# Fitting a nanobody to a DUF2787 protein

The surface this nanobody covers combines hydrophobic helical residues, parts of several strands, and loops bearing aromatic and polar side chains. It belongs to a DUF2787 domain-containing protein from Alteromonadales. However plausible they look, the structures and binding effects described here are computed, not measured.

Target sequence: MTLTIKRNQQPAMPDRFYQVIEKELANVDPKDANAITLNFRDPDYSAEAGGFHPVEVRLEKQQEHWRLVYVTDFAFRGHPFPELVKDIDICFNSKQVYSLFSGWIGERESQGLIKLFSDNFVSYYQMEVYQVEVSLD

Starting nanobody: QVQLVESGGGLVQPGGSLRLSCAASRSIDDKIVAGWYRQAPGKERESVASHLTEEVILYADSVKGRFTISRDNAKNTVYLQMNSLKPEDTAVYYCTTQLFLKDNYSWGQGTQVTVSS

Predicted starting complex, target first:
């Protein structure tokens, strides 16, 4: 069964980004689920050692298609007890990009940030740095 | 491993300006994210400015409009121009570099900035 992901969403994501999501979902049977969450995680990432930021992608069912809800990376922040918190949050419901320390990101900067995010995420995915977990709900 | 050396800190009066420099021991690739962090006594280290790309530069709300991060890849140097300085800007300032979506920071030793009358 092949899931159909809506491509013409705002903010616009590069085709290469959608291709990664489609590859990971190619053999997924959603059954009666209304949402899918993909978690891309470097198992060696820690506050002490560093490593690659986890990336989470959420989709929700929309009639016969699936749409992106958010694309978010997480990073350890804080002292003396670091917590894993949202770093860059690409929100498709509000069509905005949020950064932990800069807050709301302007439209022009959002386009550049999304390109940078996607290019690096896809590169790391191709390097096989992530363990990928798919959750249905 | 990139070594980073900060300079340009010092004592300045409120309303004054300073320009921090961060020299890197190796070439800074266009894909390398450069940043400035600061840590005041008794406070957590906080991000000040991040130079992600020529089109994407992020600032903490507390410094927007007053600080400008820039980089000169030919000189392997990152700068922080600090204008309209306030006592609250008093901190040790650290330069960093990293790849985007990755916590493998190179850090400098820090340079002290003190803003007082």

Residues are numbered sequentially along each chain, without an antibody numbering scheme. Every swap is in the binder, whose recognition loops are CDR1, CDR2 and CDR3. Each mutant is built on and compared with the baseline, the best design so far.

## Leu52Ile + Tyr59Trp

Problem: In CDR2, Leu52 rests against target Leu116, and the backbone of Tyr59 hydrogen-bonds to target Ser102. What do isoleucine and tryptophan do here?

Solution: They are predicted to destabilize the complex, so the baseline stays. Both interactions survive, while binder Glu44 loses touch with target Gly78. The contacts offer little explanation.

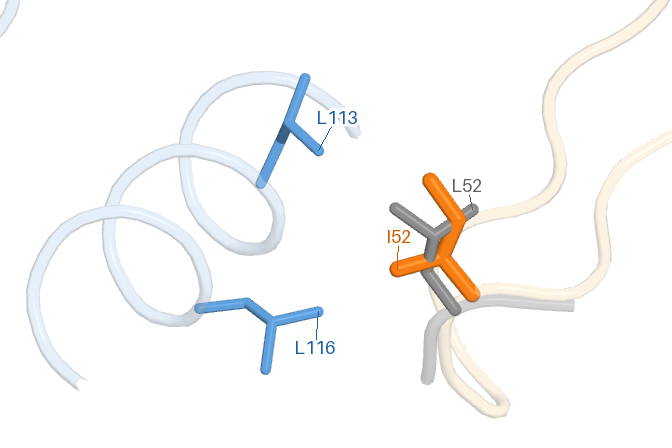
Leu52Ile near target Leu113 and Leu116, with the old side chain gray, the new one orange and target residues blue. The close-ups each come from a single predicted structure, whose polar contacts are dashed; some don't hold up in repeat predictions, and the text doesn't count them.

## Leu58Ile + Leu101Phe

Problem: CDR2 Leu58 touches target Ser102. CDR3 Leu101 sits among target Asp73, Phe117, Phe121 and Tyr124, sharing a backbone hydrogen bond with His53. How do isoleucine and phenylalanine fare?

Solution: The predicted loss is large, and the pair is dropped. No reliable binding arrangement emerges, so crowding by the new ring is only a guess.

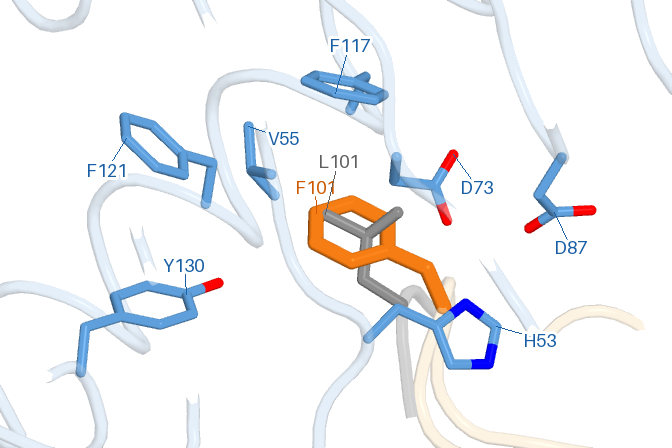
Leu101Phe among target His53, Asp73, Phe117 and Phe121.

## Leu101Phe + Asp103Leu

Problem: Near binder Leu101 and its aromatic pocket, CDR3 Asp103 hydrogen-bonds to target Tyr45 and His53 and pairs backbones with Gly51. What if they become phenylalanine and leucine?

Solution: The mutant is predicted to destabilize the complex greatly and is discarded. It cannot be placed with confidence, but a leucine side chain could not supply aspartate's hydrogen bonds.

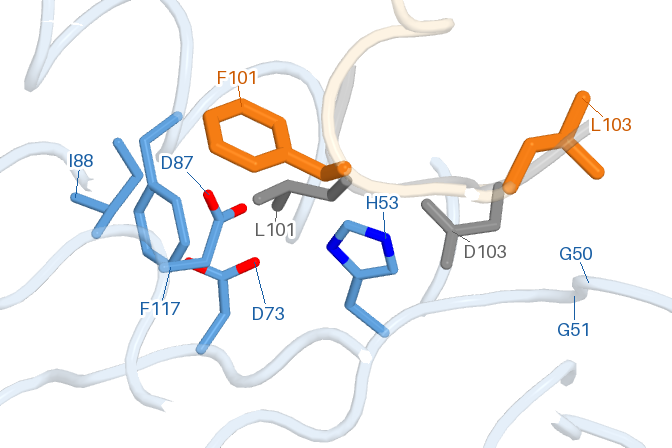
Leu101Phe + Asp103Leu near target Gly51, His53, Asp73 and Phe117.

## Phe100Gly + Asp103Leu

Problem: CDR3 Phe100 lies against target Leu113, Leu116, Phe117 and Asn120, while binder Asp103 bonds to target Tyr45 and His53. What follows from glycine and leucine?

Solution: A large predicted loss leaves the baseline in place. There is no trustworthy pose to inspect, though removing both a hydrophobic ring and a hydrogen-bonding group is plausibly costly.

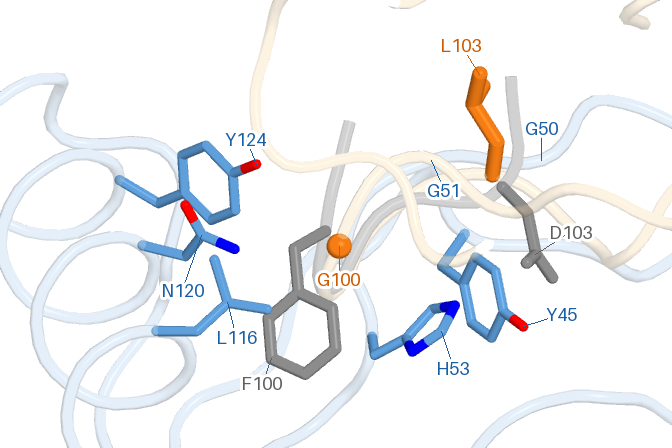
Phe100Gly + Asp103Leu near target Tyr45, His53, Leu116 and Asn120.

## Ala34Val + Gln98His

Problem: Neither CDR1 Ala34 nor CDR3 Gln98 touches the target consistently. Does changing them to valine and histidine matter?

Solution: The pair is predicted to stabilize the complex greatly and joins the baseline. Neither new residue makes steady contact, but binder Ser50 and Leu58 now meet target Phe101, and binder Phe100 reaches target Ile88. Binder Glu44 and Tyr59 lose their hydrogen bonds to the target. The swaps may act indirectly by positioning the loops, and their contributions cannot be separated.

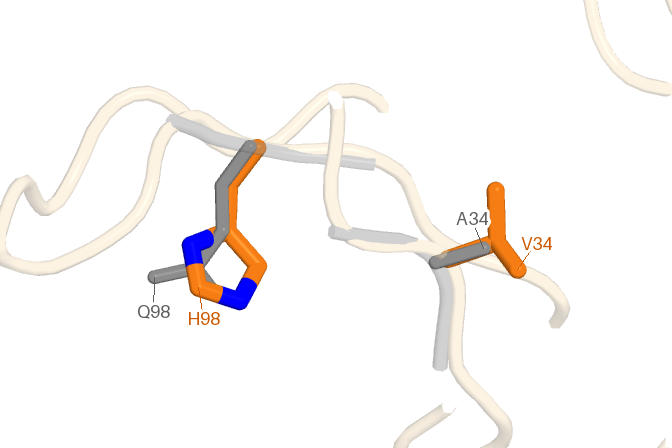
Ala34Val + Gln98His, with no target residue near enough to draw.

## Val56Tyr + Phe100Trp

Problem: CDR2 Val56 touches target Gly112 and Leu113, beside the hydrophobic patch under binder Phe100. What happens when both side chains grow?

Solution: The result is a predicted loss, and neither swap is kept. Tyr56 hydrogen-bonds to target Ser99 and Ser102, but Trp100 gives up target Phe117 and Asn120, and binder Ser47 and Ser50 leave target Phe101. The lost packing may outweigh the new bonds.

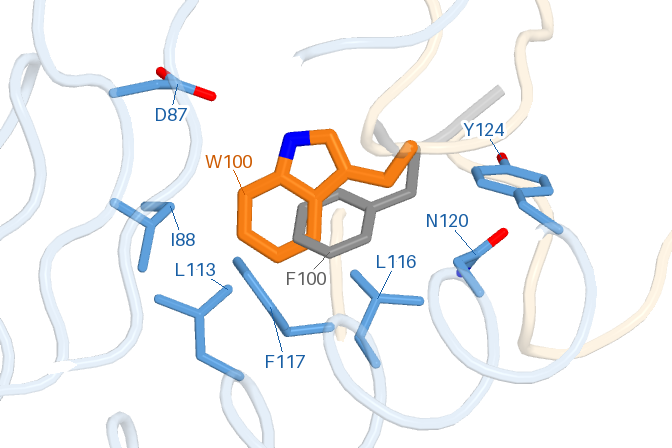
Phe100Trp near target Ile88, Leu113, Leu116 and Phe117.

## Tyr59Leu + Leu101Tyr

Problem: Binder Tyr59 only grazes target Phe101 and Ser102, whereas binder Leu101 nestles against target Asp73, Phe117 and Phe121. What does exchanging their side chains do?

Solution: It is predicted to destabilize the complex sharply, so the baseline stands. Leu59 stays peripheral, while Tyr101 adds hydrogen bonds to the backbones of target Phe117 and Phe121. Those contacts do not explain the loss, although accommodating the larger ring could cause strain.

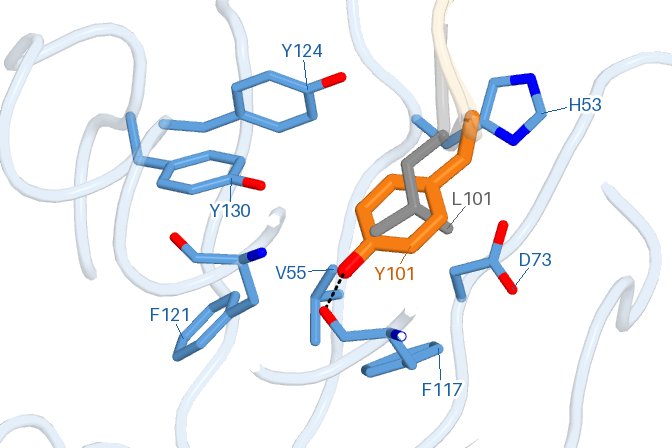
Leu101Tyr among target His53, Asp73, Phe117 and Phe121.

## Phe100Ile + Lys102Gly

Problem: Binder Phe100 spans target Ile88 and the helical patch, and CDR3 Lys102 leans on target Gly51 and Phe52. How do the smaller isoleucine and glycine compare?

Solution: They bring a large predicted loss and are set aside. Ile100 misses target Leu113 and Phe117, and Gly102 hardly meets the target. Thinner packing and a more flexible loop could both contribute.

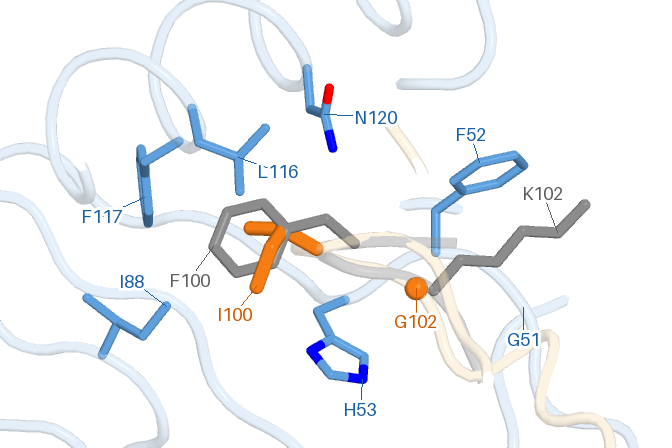
Phe100Ile + Lys102Gly near target Gly51, Phe52, Ile88 and Leu116.

## Glu55Gly + Phe100Ile

Problem: CDR2 Glu55 just brushes target Glu109. What if it becomes glycine while isoleucine replaces binder Phe100 on the helical patch?

Solution: This mutant is predicted to destabilize the complex and is not retained. Gly55 makes no steady contact, and Ile100 misses target Ile88 and Leu113. In both mutants carrying it, isoleucine covers less of the patch, a likely cost.

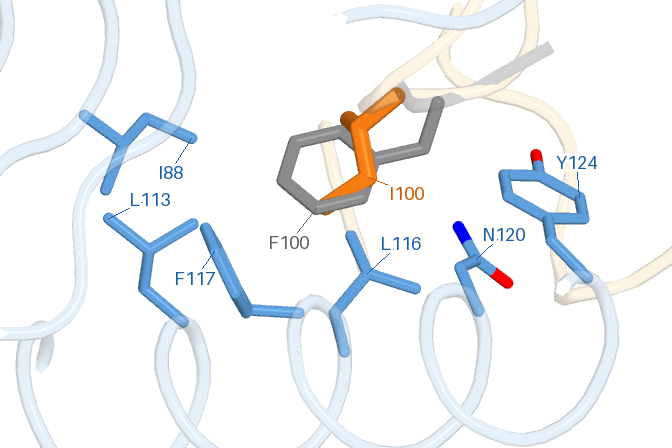
Phe100Ile near target Ile88, Leu113, Leu116 and Phe117.

## Leu52Phe + Leu101Pro

Problem: Binder Leu52 touches target Leu116, and binder Leu101 occupies the pocket by target Asp73 and Phe117. What do phenylalanine and proline bring?

Solution: A large predicted loss rules the pair out. The binder shifts, its new phenylalanine reaching target Ser102 and Leu113, while binder Ser47 and Leu58 leave target Phe101. Proline remains in the pocket, but its constrained backbone, or the added bulk in CDR2, may disturb the fit.

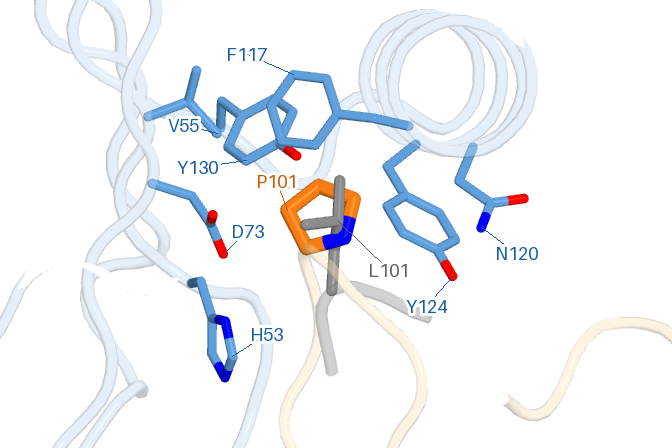
Leu101Pro among target His53, Val55, Asp73 and Phe117.

## Leu58Phe + Phe100Tyr

Problem: Binder Leu58 lies against target Phe101, and binder Phe100 against the patch containing target Phe117. What comes of giving the first a ring and the second a hydroxyl?

Solution: The swaps are predicted to destabilize the complex strongly and are dropped. Phe58 adds contact with target Ser102, but Tyr100 loses target Phe117. A hydroxyl may suit this oily patch poorly, though either swap could be responsible.

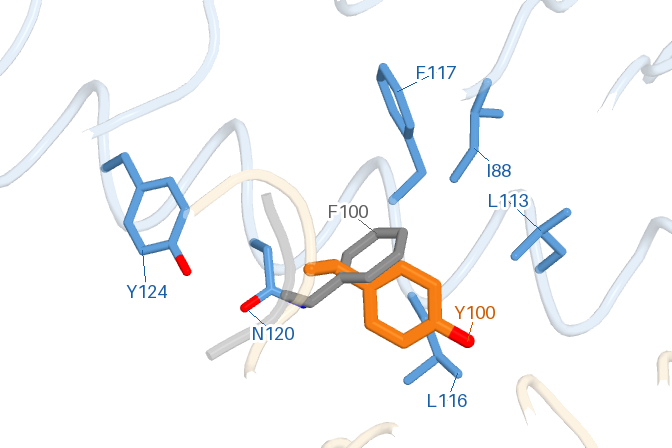
Phe100Tyr near target Ile88, Leu116, Phe117 and Asn120.

## Glu55Gly + Asp103Asn

Problem: Binder Glu55 skims target Glu109, while binder Asp103 hydrogen-bonds to target Tyr45 and His53. What happens when glycine and asparagine remove both charges?

Solution: The baseline holds, as the predicted loss is large. Gly55 has no steady partner. Asn103 keeps the backbone bond to target Gly51 but loses both side-chain bonds, suggesting that this site prefers a carboxylate to an amide of similar shape.

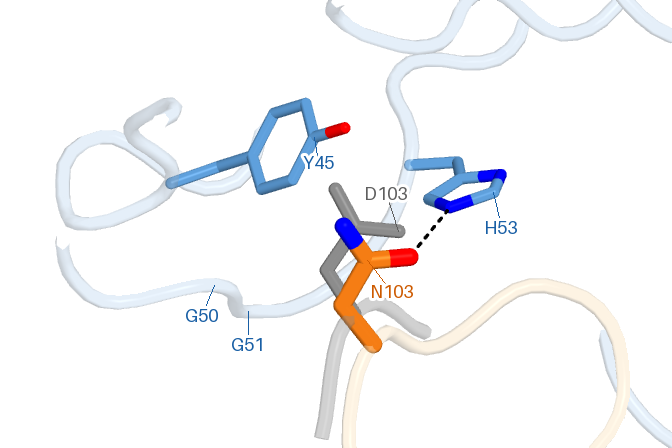
Asp103Asn beside target Tyr45, Gly50, Gly51 and His53.

## Val56Glu + Phe100Trp

Problem: Binder Val56 and Phe100 both touch target Leu113 on the helical surface. How does that surface receive glutamate and tryptophan?

Solution: The pair is predicted to destabilize the complex severely and is discarded. The binder moves, Glu56 trades packing for a hydrogen bond to the backbone of target Gly112, and Trp100 again misses target Phe117. Placing a charge near hydrophobic residues may add to the cost.

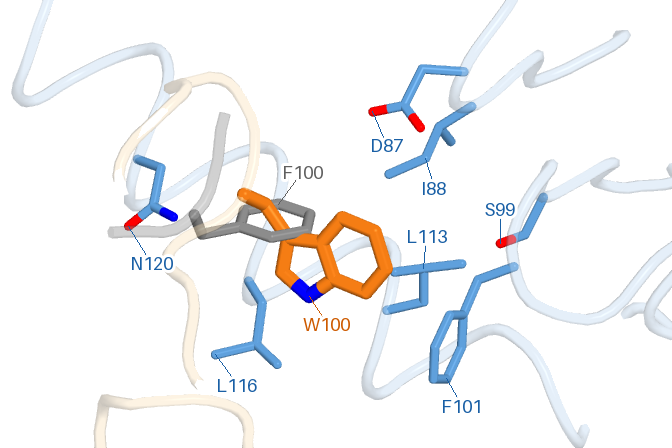
Phe100Trp near target Ile88, Phe101, Leu113 and Leu116.

## Thr53Ser + Leu101His

Problem: CDR2 Thr53 touches target Leu116, and binder Leu101 meets target Asp73, Phe117 and Phe121. What is the effect of serine and histidine?

Solution: Predicted stability is essentially unchanged, so the baseline stays. Ser53 has no steady contact. His101 loses target Phe121 but hydrogen-bonds to target Asp73, which may compensate for the reduced hydrophobic packing.

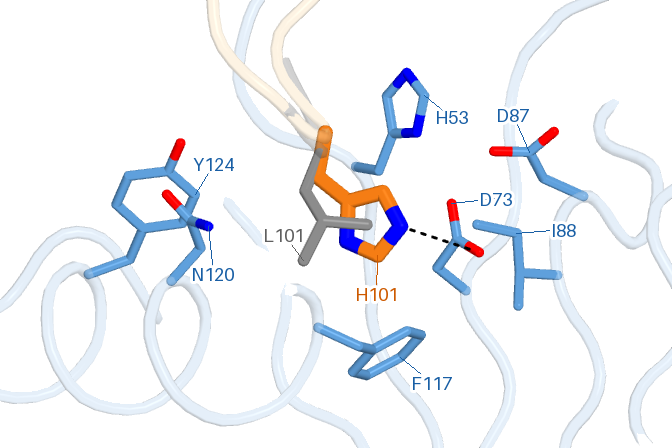
Leu101His among target His53, Asp73, Phe117 and Tyr124.

## Val56Gln + Leu58Phe

Problem: Binder Val56 covers target Gly112 and Leu113, and binder Leu58 touches target Phe101. How does CDR2 fare with glutamine and phenylalanine?

Solution: The mutant shows a large predicted loss and goes no further. Gln56 abandons valine's partners for target Ile105 and a hydrogen bond to Ser102, while Phe58 meets target Phe101 and Ser102. Every mutant enlarging either position has lost ground, hinting at limited room.

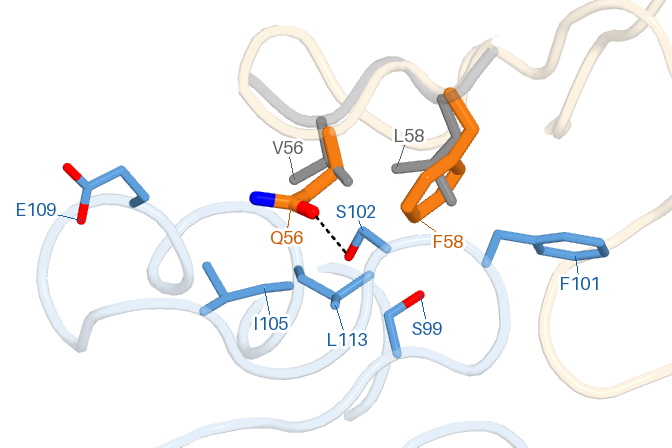
Val56Gln + Leu58Phe near target Phe101, Ser102, Ile105 and Leu113, with the old binder overlaid on the new pose.

## Leu52Ile + Leu58Ile

Problem: Binder Leu52 and Leu58 contact target Leu116 and Phe101, respectively. What if both keep their size but branch differently?

Solution: The prediction is about neutral, and the leucines remain. Ile52 now meets target Phe101, which Ile58 only grazes, so one may cover for the other. Both swaps appeared in earlier losses, but with different partners and a different baseline.

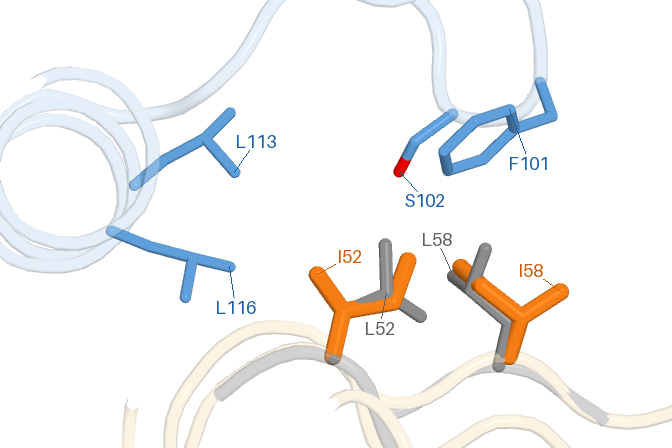
Leu52Ile + Leu58Ile near target Phe101, Ser102, Leu113 and Leu116, with the old binder overlaid on the new pose.

## Ile28Leu + Thr53Ser

Problem: CDR1 Ile28 has no lasting target contact, and binder Thr53 rests on target Leu116. What do leucine and serine change?

Solution: They give a predicted gain, and both enter the baseline. Neither new residue touches the target steadily, so contacts do not explain the improvement, and neither swap has been tested alone.

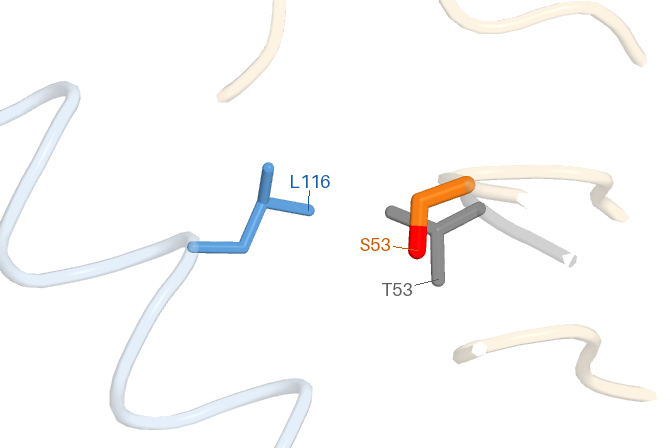
Thr53Ser beside target Leu116.

## Ile28Leu + Ala34Val + Thr53Ser + Gln98His

The best design overall carries these four swaps, with a large predicted gain over the start and a confidently modelled interface.

Final nanobody: QVQLVESGGGLVQPGGSLRLSCAASRSLDDKIVVGWYRQAPGKERESVASHLSEEVILYADSVKGRFTISRDNAKNTVYLQMNSLKPEDTAVYYCTTHLFLKDNYSWGQGTQVTVSS

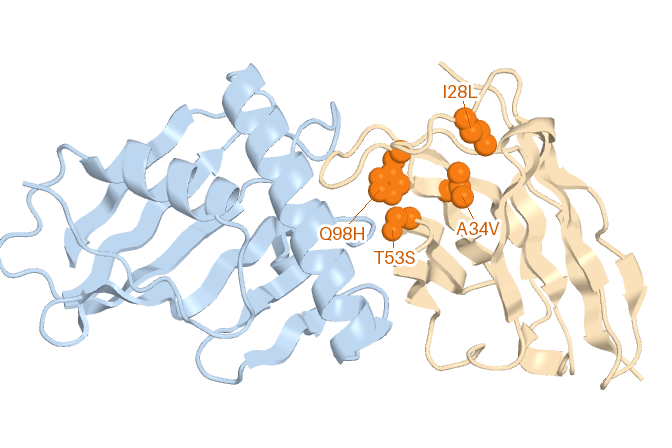
The final complex, with the target pale blue, the binder pale orange and the swapped side chains as orange spheres.

## What this target wants

The predictions favor an interface anchored by CDR3, although paired swaps make each positional preference an inference. Binder position 100 does best with phenylalanine, spanning target Ile88, Leu113, Leu116, Phe117 and Asn120. Position 101 suits leucine against target Asp73, Phe117 and Phe121, with histidine apparently tolerated. Binder Lys102 covers target Gly51 and Phe52. Position 103 favors aspartate, which hydrogen-bonds to target Tyr45 and His53 and, in the final model, forms a salt bridge with target Arg77.

In CDR2, the predictions favor modest aliphatic side chains: Leu52 on target Leu116, Val56 on target Gly112 and Leu113, and Leu58 joining binder Ser47 and Ser50 around target Phe101.

They argue against resizing binder Phe100, placing large aromatics or proline at 101, trimming Lys102 to glycine, neutralizing Asp103 or enlarging the CDR2 contacts, even when new hydrogen bonds appear. The predicted gains come from preserving these anchors while making modest swaps at or beyond the edge of the interface.